The binder covers a patch of an Erysipelotrichia bacterium phosphoesterase where strands bearing aromatic and aliphatic side chains meet a helix and loops dotted with aspartates. It is a nanobody, and all three of its binding loops, CDR1, CDR2 and CDR3, reach this surface.

Target sequence: MVNYTKIVVMSDSHGYSGNVYFVMDKEKDAHYMFHLGDVCDWPDIFDDLVIIKGNNDYFDLPDKIVTEIAGLRFFLIHSHRQSGFNLKNRLVDLAKENDCDIVLYGHTHMYNDEFVDGIRLLNPGSLYYNRDRSDIGYMIIEIFDDKKYTVTRKFL

Starting nanobody: QVQLVESGGGSVQAGGSLRLSCAASGRTLGLDVMAWFRQAPGKERENVAVINIVLGITYYAESVKGRFTISRDNAKNTVYLQMNSLKPEDTAVYYCAARPPSSRLHTRADKYDYWGQGTQVTVSS

Modelled complex:
Amino acid sequence: MVNYTKIVVMSDSHGYSGNVYFVMDKEKDAHYMFHLGDVCDWPDIFDDLVIIKGNNDYFDLPDKIVTEIAGLRFFLIHSHRQSGFNLKNRLVDLAKENDCDIVLYGHTHMYNDEFVDGIRLLNPGSLYYNRDRSDIGYMIIEIFDDKKYTVTRKFL
Amino acid sequence: QVQLVESGGGSVQAGGSLRLSCAASGRTLGLDVMAWFRQAPGKERENVAVINIVLGITYYAESVKGRFTISRDNAKNTVYLQMNSLKPEDTAVYYCAARPPSSRLHTRADKYDYWGQGTQVTVSS
Repeated sequence: MVNYTKIVVMSDSHGYSGNVYFVMDKEKDAHYMFHLGDVCDWPDIFDDLVIIKGNNDYFDLPDKIVTEIAGLRFFLIHSHRQSGFNLKNRLVDLAKENDCDIVLYGHTHMYNDEFVDGIRLLNPGSLYYNRDRSDIGYMIIEIFDDKKYTVTRKFL
Repeated sequence: QVQLVESGGGSVQAGGSLRLSCAASGRTLGLDVMAWFRQAPGKERENVAVINIVLGITYYAESVKGRFTISRDNAKNTVYLQMNSLKPEDTAVYYCAARPPSSRLHTRADKYDYWGQGTQVTVSS
């Protein structure tokens, strides 16, 4: 019995599409590839990438996605309309309203991995520039049997 | 490998209904964009409907809007095409197709990696 799902999560590449291609090629065995917004390039150049609309994206893209993968429910959003001192509380409310276990969000250009009220909030940081000066990077989520999963930060 | 097997085709009088099924087997994890195409004799293969599971949306060709419904049963890895109010011009071989997840609905045949063998639908006057 081999139940294994690999999800790649990236965000805020801001037109540096070479970095997006690098991650997609490096992680090409992944089952899902998510970009959480501010891709800032023509979406048609990314065939196998699921792209959330950021505040600097002007093409027709989804503002949010609710999806279930390997028994875990994910809420995907850029979060620019929830930004502010209440960001985390607003994200938790959205997750609960949609019966989600995990929120994947972008916009802040800061890596985050924390639990708030039983909801896991994950931000892969930016593929362009992180506000905490950390190296640009992305996130891998690996789901195994019995909904056990790991989250790993990767750098370019 | 992924295998797609269509069923439910056949002959029906105009105004009738048919339900096509597409059963997916093999390594189907991550094949969340699925579509129906059709090809009438002497014509190019054309998109009929698309379902994008990750986005939760569907698309229909203008010629079938309001008459055809695409749906998916994730537990059975099966995609359906409910065809109502059938017309003679719906006569064609119907193909199921699948591809990896995307933010696009992909109505072009060359964007699909996996194809079924096709099932014949014949609508008589």

Residues are numbered sequentially along each chain, without an antibody numbering scheme. All structures and effects on binding are computed, and none has been tested in the lab. Each candidate is made from the best design so far, called the parent, and compared with it.

## Candidate 1: Positions 103 and 104

Q: What do Ser103Phe and Arg104Leu do together in CDR3?

A: The candidate scores far below the parent. Binder Ser103 originally rests against target Ile51 and hydrogen-bonds to its backbone, while binder Arg104 forms a salt bridge with target Asp44. The hydrophobic replacements can make neither polar interaction, but no reliable pose emerges, and their effects cannot be separated.

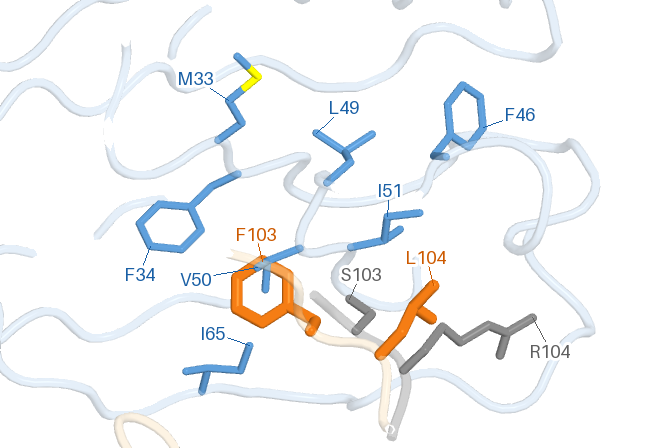
Ser103Phe and Arg104Leu are overlaid on the parent's pose near target Phe46, Val50 and Ile51, with old side chains gray, new ones orange and target residues blue. The close-ups each come from a single predicted structure, whose polar contacts are dashed; the text follows the consensus of the predictions, so the two can differ.

## Candidate 2: Positions 99 and 102

Q: How does CDR3 respond to Arg99Glu with Ser102Gly?

A: Predicted binding is much weaker, and the binder's placement becomes uncertain. In the parent, Arg99 pairs with target Asp48 and bonds to the backbone of target Asp47, while binder Ser102 only grazes that loop. Glutamate may be repelled by the aspartates, and glycine may loosen CDR3.

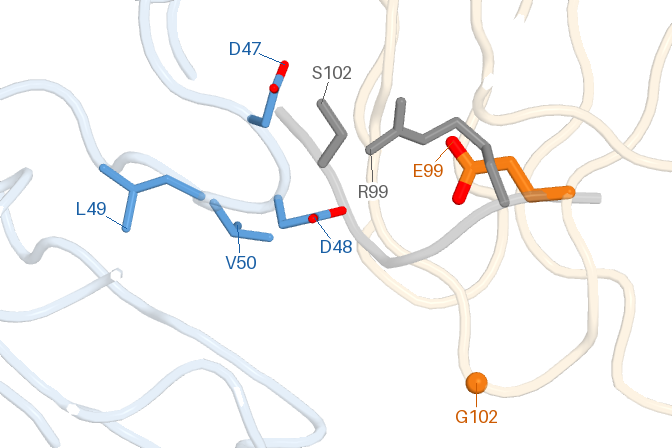
Arg99Glu and Ser102Gly appear with target Asp47, Asp48, Leu49 and Val50.

## Candidate 3: Position 102

Q: What about Ser102His alone?

A: It scores far below the parent. Serine makes only glancing contact with target Asp47, Leu49 and Val50. There may be too little room for a ring, though the candidate yields no dependable pose to confirm this.

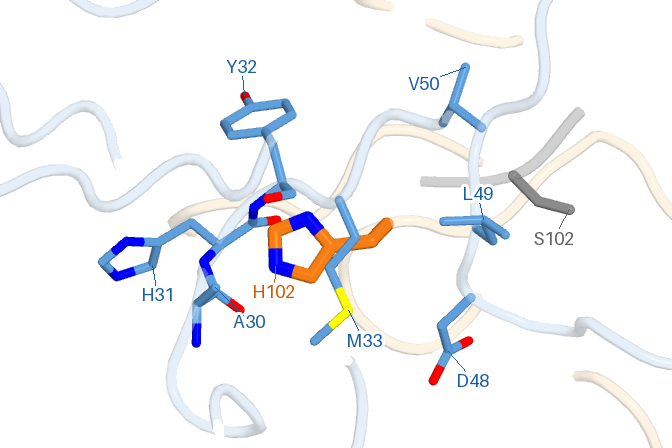
Ser102His is overlaid on the parent's pose near target Tyr32, Asp48, Leu49 and Val50.

## Candidate 4: Position 57

Q: Does Ile57Arg in CDR2 make a difference?

A: Predicted binding is stronger, and this candidate becomes the parent. Neither side chain keeps a consistent contact with the target, so the contacts do not explain the gain.

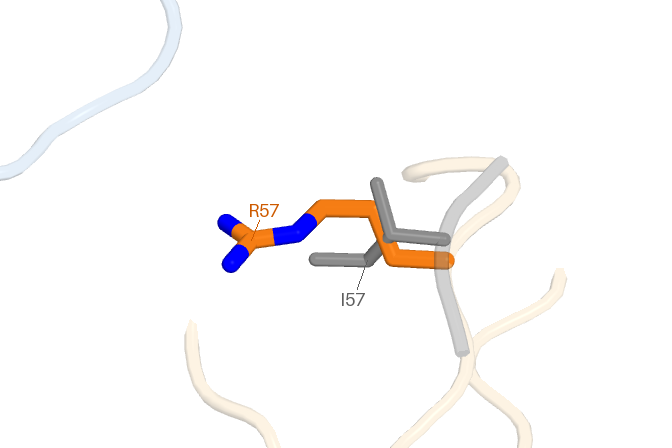
Ile57Arg is shown with no target residue close enough to draw.

## Candidate 5: Positions 53 and 100

Q: What follows from Ile53Val in CDR2 plus Pro100Arg in CDR3?

A: The pair scores above the parent and is carried forward. Binder position 53 has no lasting target contact before or after. At position 100, proline only brushes target Asp48, whereas arginine lies against it and hydrogen-bonds to the backbone of target Ala30.

Binder Arg104 also gains a bond to the backbone of target Asp44 and a salt bridge with target Asp47, which binder His106 now leans on. A long, positive side chain plausibly suits this acidic area, but neither substitution is tested alone.

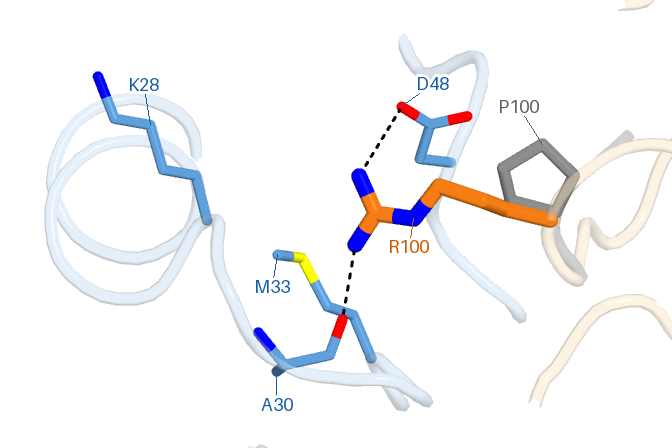
Pro100Arg appears with target Lys28, Ala30, Met33 and Asp48.

## Candidate 6: Positions 55 and 100

Q: How do Leu55Val in CDR2 and Arg100Tyr in CDR3 fare?

A: They score far below the parent, with no well-defined pose. Valine may fall short of target Ile65, which leucine touches. Tyrosine removes the positive charge beside target Asp48 and may not reproduce arginine's bond to target Ala30. Either change could be responsible.

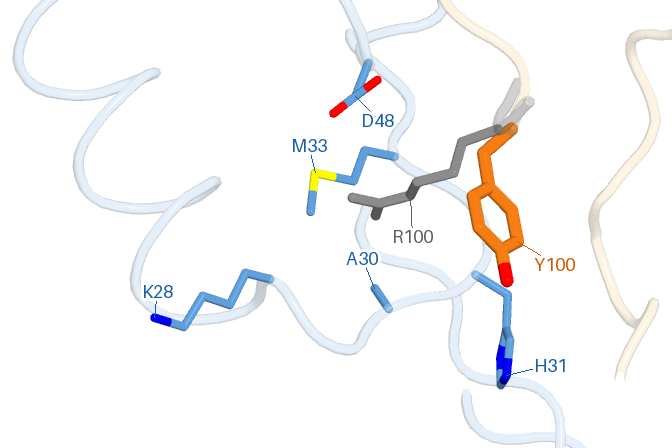
Arg100Tyr is overlaid on the parent's pose near target Ala30, His31 and Asp48.

## Candidate 7: Position 103

Q: What is the effect of Ser103Asp in CDR3?

A: Predicted binding is weaker. Aspartate stays against target Val50 and Ile51 but loses serine's hydrogen bonds to the backbone of target Leu49 and Ile51. Binder Arg99 and Ser102 lose their bonds to target Asp47, and binder Arg104 switches backbone partners from target Asp44 to Pro43 and Phe46. A likely cause is that a carboxylate cannot donate a hydrogen bond as serine's hydroxyl does.

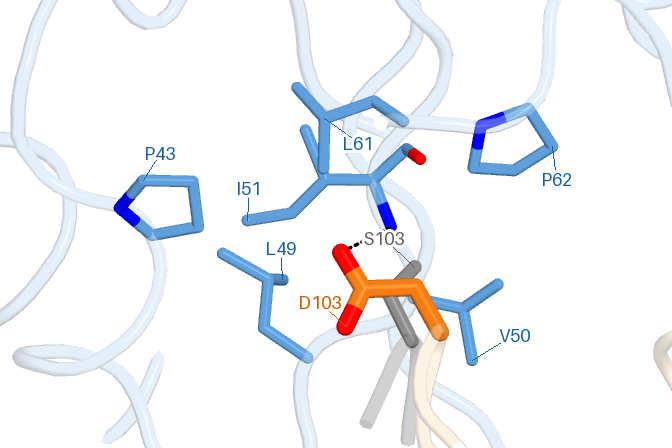
Ser103Asp is shown beside target Leu49, Val50 and Ile51.

## Candidate 8: Position 111

Q: What does the charge reversal Lys111Glu do in CDR3?

A: It scores about level with the parent, so lysine stays. Glutamate gives up the salt bridge with target Asp47 and finds no steady partner, while binder His106 stops leaning on that aspartate. This particular bridge seems to contribute little.

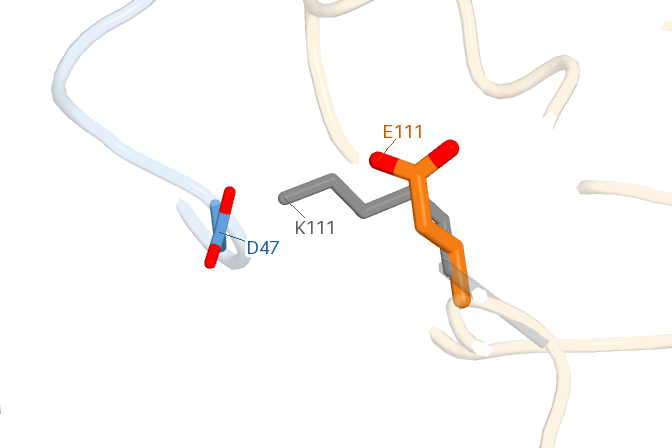
Lys111Glu appears with target Asp47.

## Candidate 9: Position 103 again

Q: How does Ser103Pro compare with the parent?

A: Predicted binding is far weaker, and the complex cannot be modeled reliably. Serine bonds backbone to backbone with target Leu49 and also bonds to target Ile51. Proline has neither an amide hydrogen nor a hydroxyl, so it probably breaks this pairing.

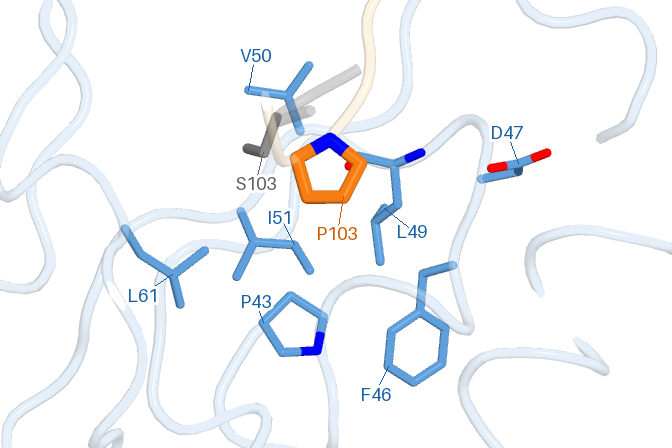
Ser103Pro is shown near target Phe46, Leu49, Val50 and Ile51.

## Candidate 10: Positions 29 and 106

Q: What happens with Leu29Ala in CDR1 and His106Tyr in CDR3?

A: This candidate scores above the parent and replaces it. Alanine keeps leucine's contact with target His31 but no longer reaches target Thr5. Tyrosine hydrogen-bonds to target Asp47, where histidine rests against that residue and bonds to its backbone.

Binder Val54 gains contact with target Tyr32, and binder Arg100 with target His31, while binder Arg99, Ser102 and Arg104 lose bonds to the target backbone. This mixed exchange singles out neither substitution.

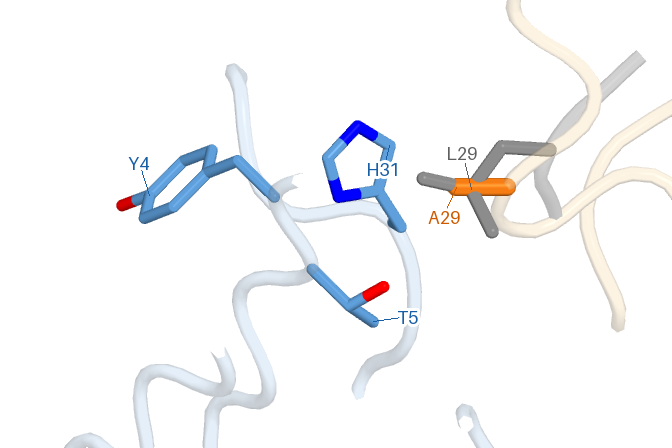
Leu29Ala appears with target Tyr4, Thr5 and His31.

## Candidate 11: Position 106

Q: And if Tyr106Lys follows?

A: Predicted binding is stronger, making this the new parent. Tyrosine's hydrogen bond gives way to a salt bridge and close packing with target Asp47. Binder Arg99 and Ser102 regain their bonds to that residue's backbone, and binder Arg104 settles against target Pro43. A flexible, positive side chain appears to fit this acidic loop better than a neutral ring.

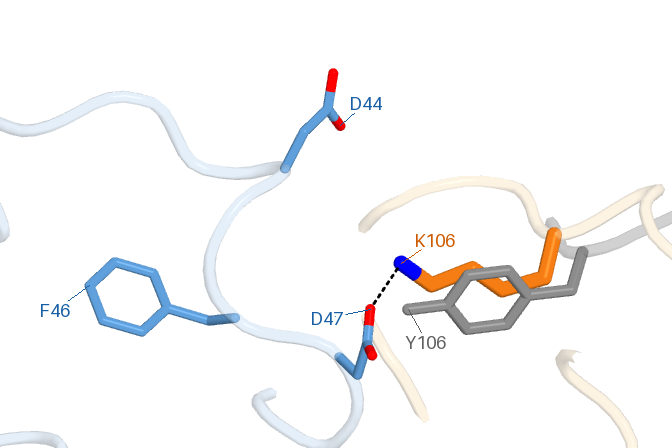
Tyr106Lys is shown beside target Asp44, Phe46 and Asp47.

## Candidate 12: Position 54

Q: What does the extra carbon of Val54Leu do in CDR2?

A: Predicted binding is essentially unchanged, and valine is retained. Both residues touch target Tyr32 and Ile65, but leucine trades target Thr67 for Phe34 and Val50. Binder Pro101 also meets target Val50. This hydrophobic patch seems to accept either size.

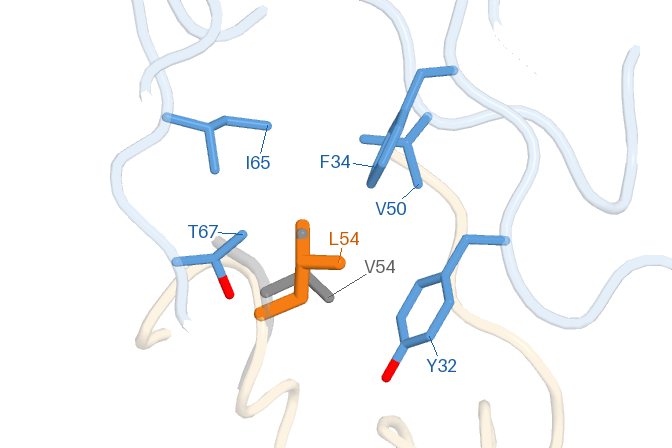
Val54Leu appears among target Tyr32, Phe34, Val50, Ile65 and Thr67.

## Candidate 13: Position 32

Q: How does CDR1 take Asp32Pro?

A: The candidate scores far below the parent. Proline touches target His31 and Tyr32 but loses aspartate's hydrogen bond to the tyrosine, and the pose shifts. Binder Gly30, Val33 and Arg100 find new contacts, while binder Ala29, Leu55 and Arg99 lose theirs with target His31, Ile65 and Asp47, respectively. The missing bond or a constrained backbone could drive the shift.

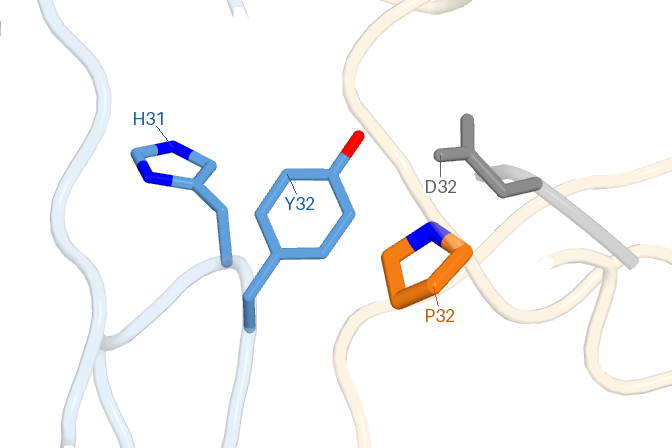
Binder Asp32Pro is shown with target His31 and Tyr32.

## Candidate 14: Position 55

Q: What comes of Leu55Ser in CDR2?

A: Predicted binding is much weaker, with no trustworthy pose. Small, polar serine is unlikely to replace leucine's hydrophobic contact with target Ile65. Since this substitution stands alone, it implicates position 55 more directly than candidate 6 does.

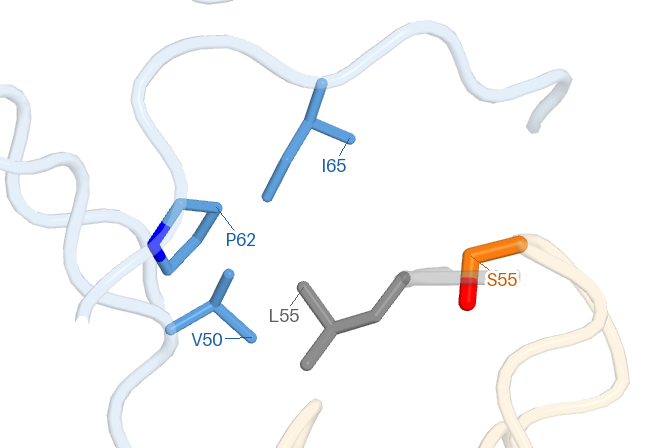
Leu55Ser is overlaid on the parent's pose near target Val50, Pro62 and Ile65.

## Candidate 15: Position 30

Q: Where does Gly30Pro in CDR1 leave the design?

A: It scores far below the parent. Proline presses against target His31 and Tyr32, which glycine only skims, so contacts alone do not account for the drop. The loop may need a backbone shape that proline cannot adopt.

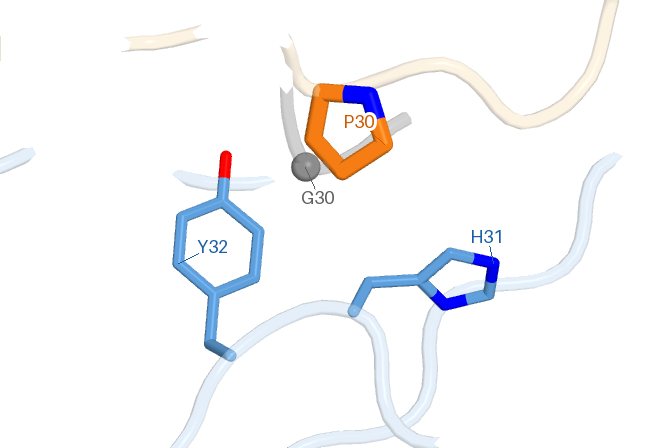
Gly30Pro appears beside target His31 and Tyr32.

## Candidate 16: Position 104

Q: Does Arg104Lys in CDR3 matter?

A: The candidate scores about the same as the parent, and arginine stays. Lysine preserves the packing and salt bridge with target Asp44, but loses contact with target Pro43 and the bond to the backbone of target Asp60. The shared positive charge may be what counts.

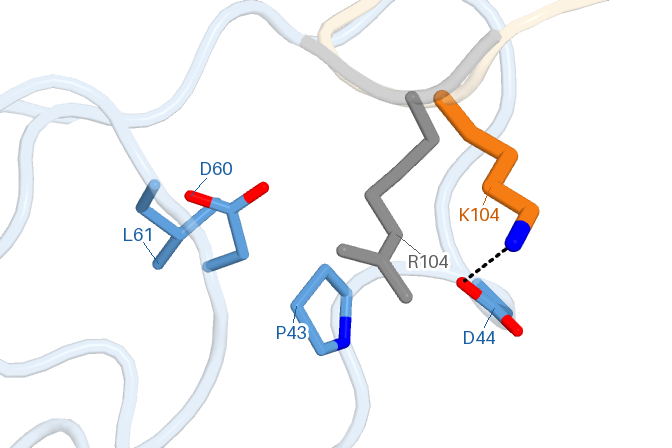
Arg104Lys is shown with target Pro43, Asp44, Asp60 and Leu61.

## The final design

Candidate 11 is the best overall and scores far above the starting nanobody. It carries Leu29Ala, Ile53Val, Ile57Arg, Pro100Arg and His106Lys, and its interface is modeled with confidence.

Final sequence: QVQLVESGGGSVQAGGSLRLSCAASGRTAGLDVMAWFRQAPGKERENVAVINVVLGRTYYAESVKGRFTISRDNAKNTVYLQMNSLKPEDTAVYYCAARRPSSRLKTRADKYDYWGQGTQVTVSS

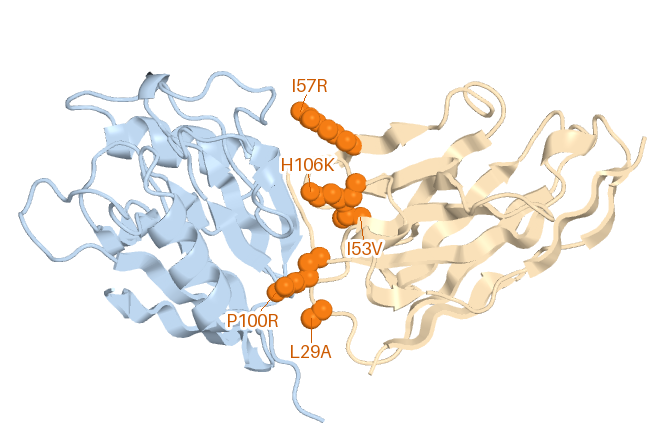
The final complex shows the target in pale blue and the binder in pale orange, with side chains that differ from the start as orange spheres.

## What this target wants

The predictions favor a positively charged CDR3 facing the aspartates: binder Arg99 and Arg100 at target Asp48, binder Lys106 at target Asp47, and arginine or lysine at binder position 104 for target Asp44. The salt bridge from binder Lys111 appears dispensable. Between these charges, the models prefer the binder's small Ser102 and Ser103, which hydrogen-bond to the target backbone.

In CDR2, they favor aliphatic side chains against target Ile65, with valine or leucine at binder position 54 and leucine at 55. Binder Arg57 is also favored, for reasons the contacts leave open. In CDR1, they favor keeping Gly30 and Asp32, the latter bonded to target Tyr32.

In the binder, the predictions argue against proline at 30, 32 or 103, histidine at 102, aspartate at 103 and serine at 55. Removing the positive charge at 99, 100 or 104 also looks risky, although that evidence comes only from paired substitutions.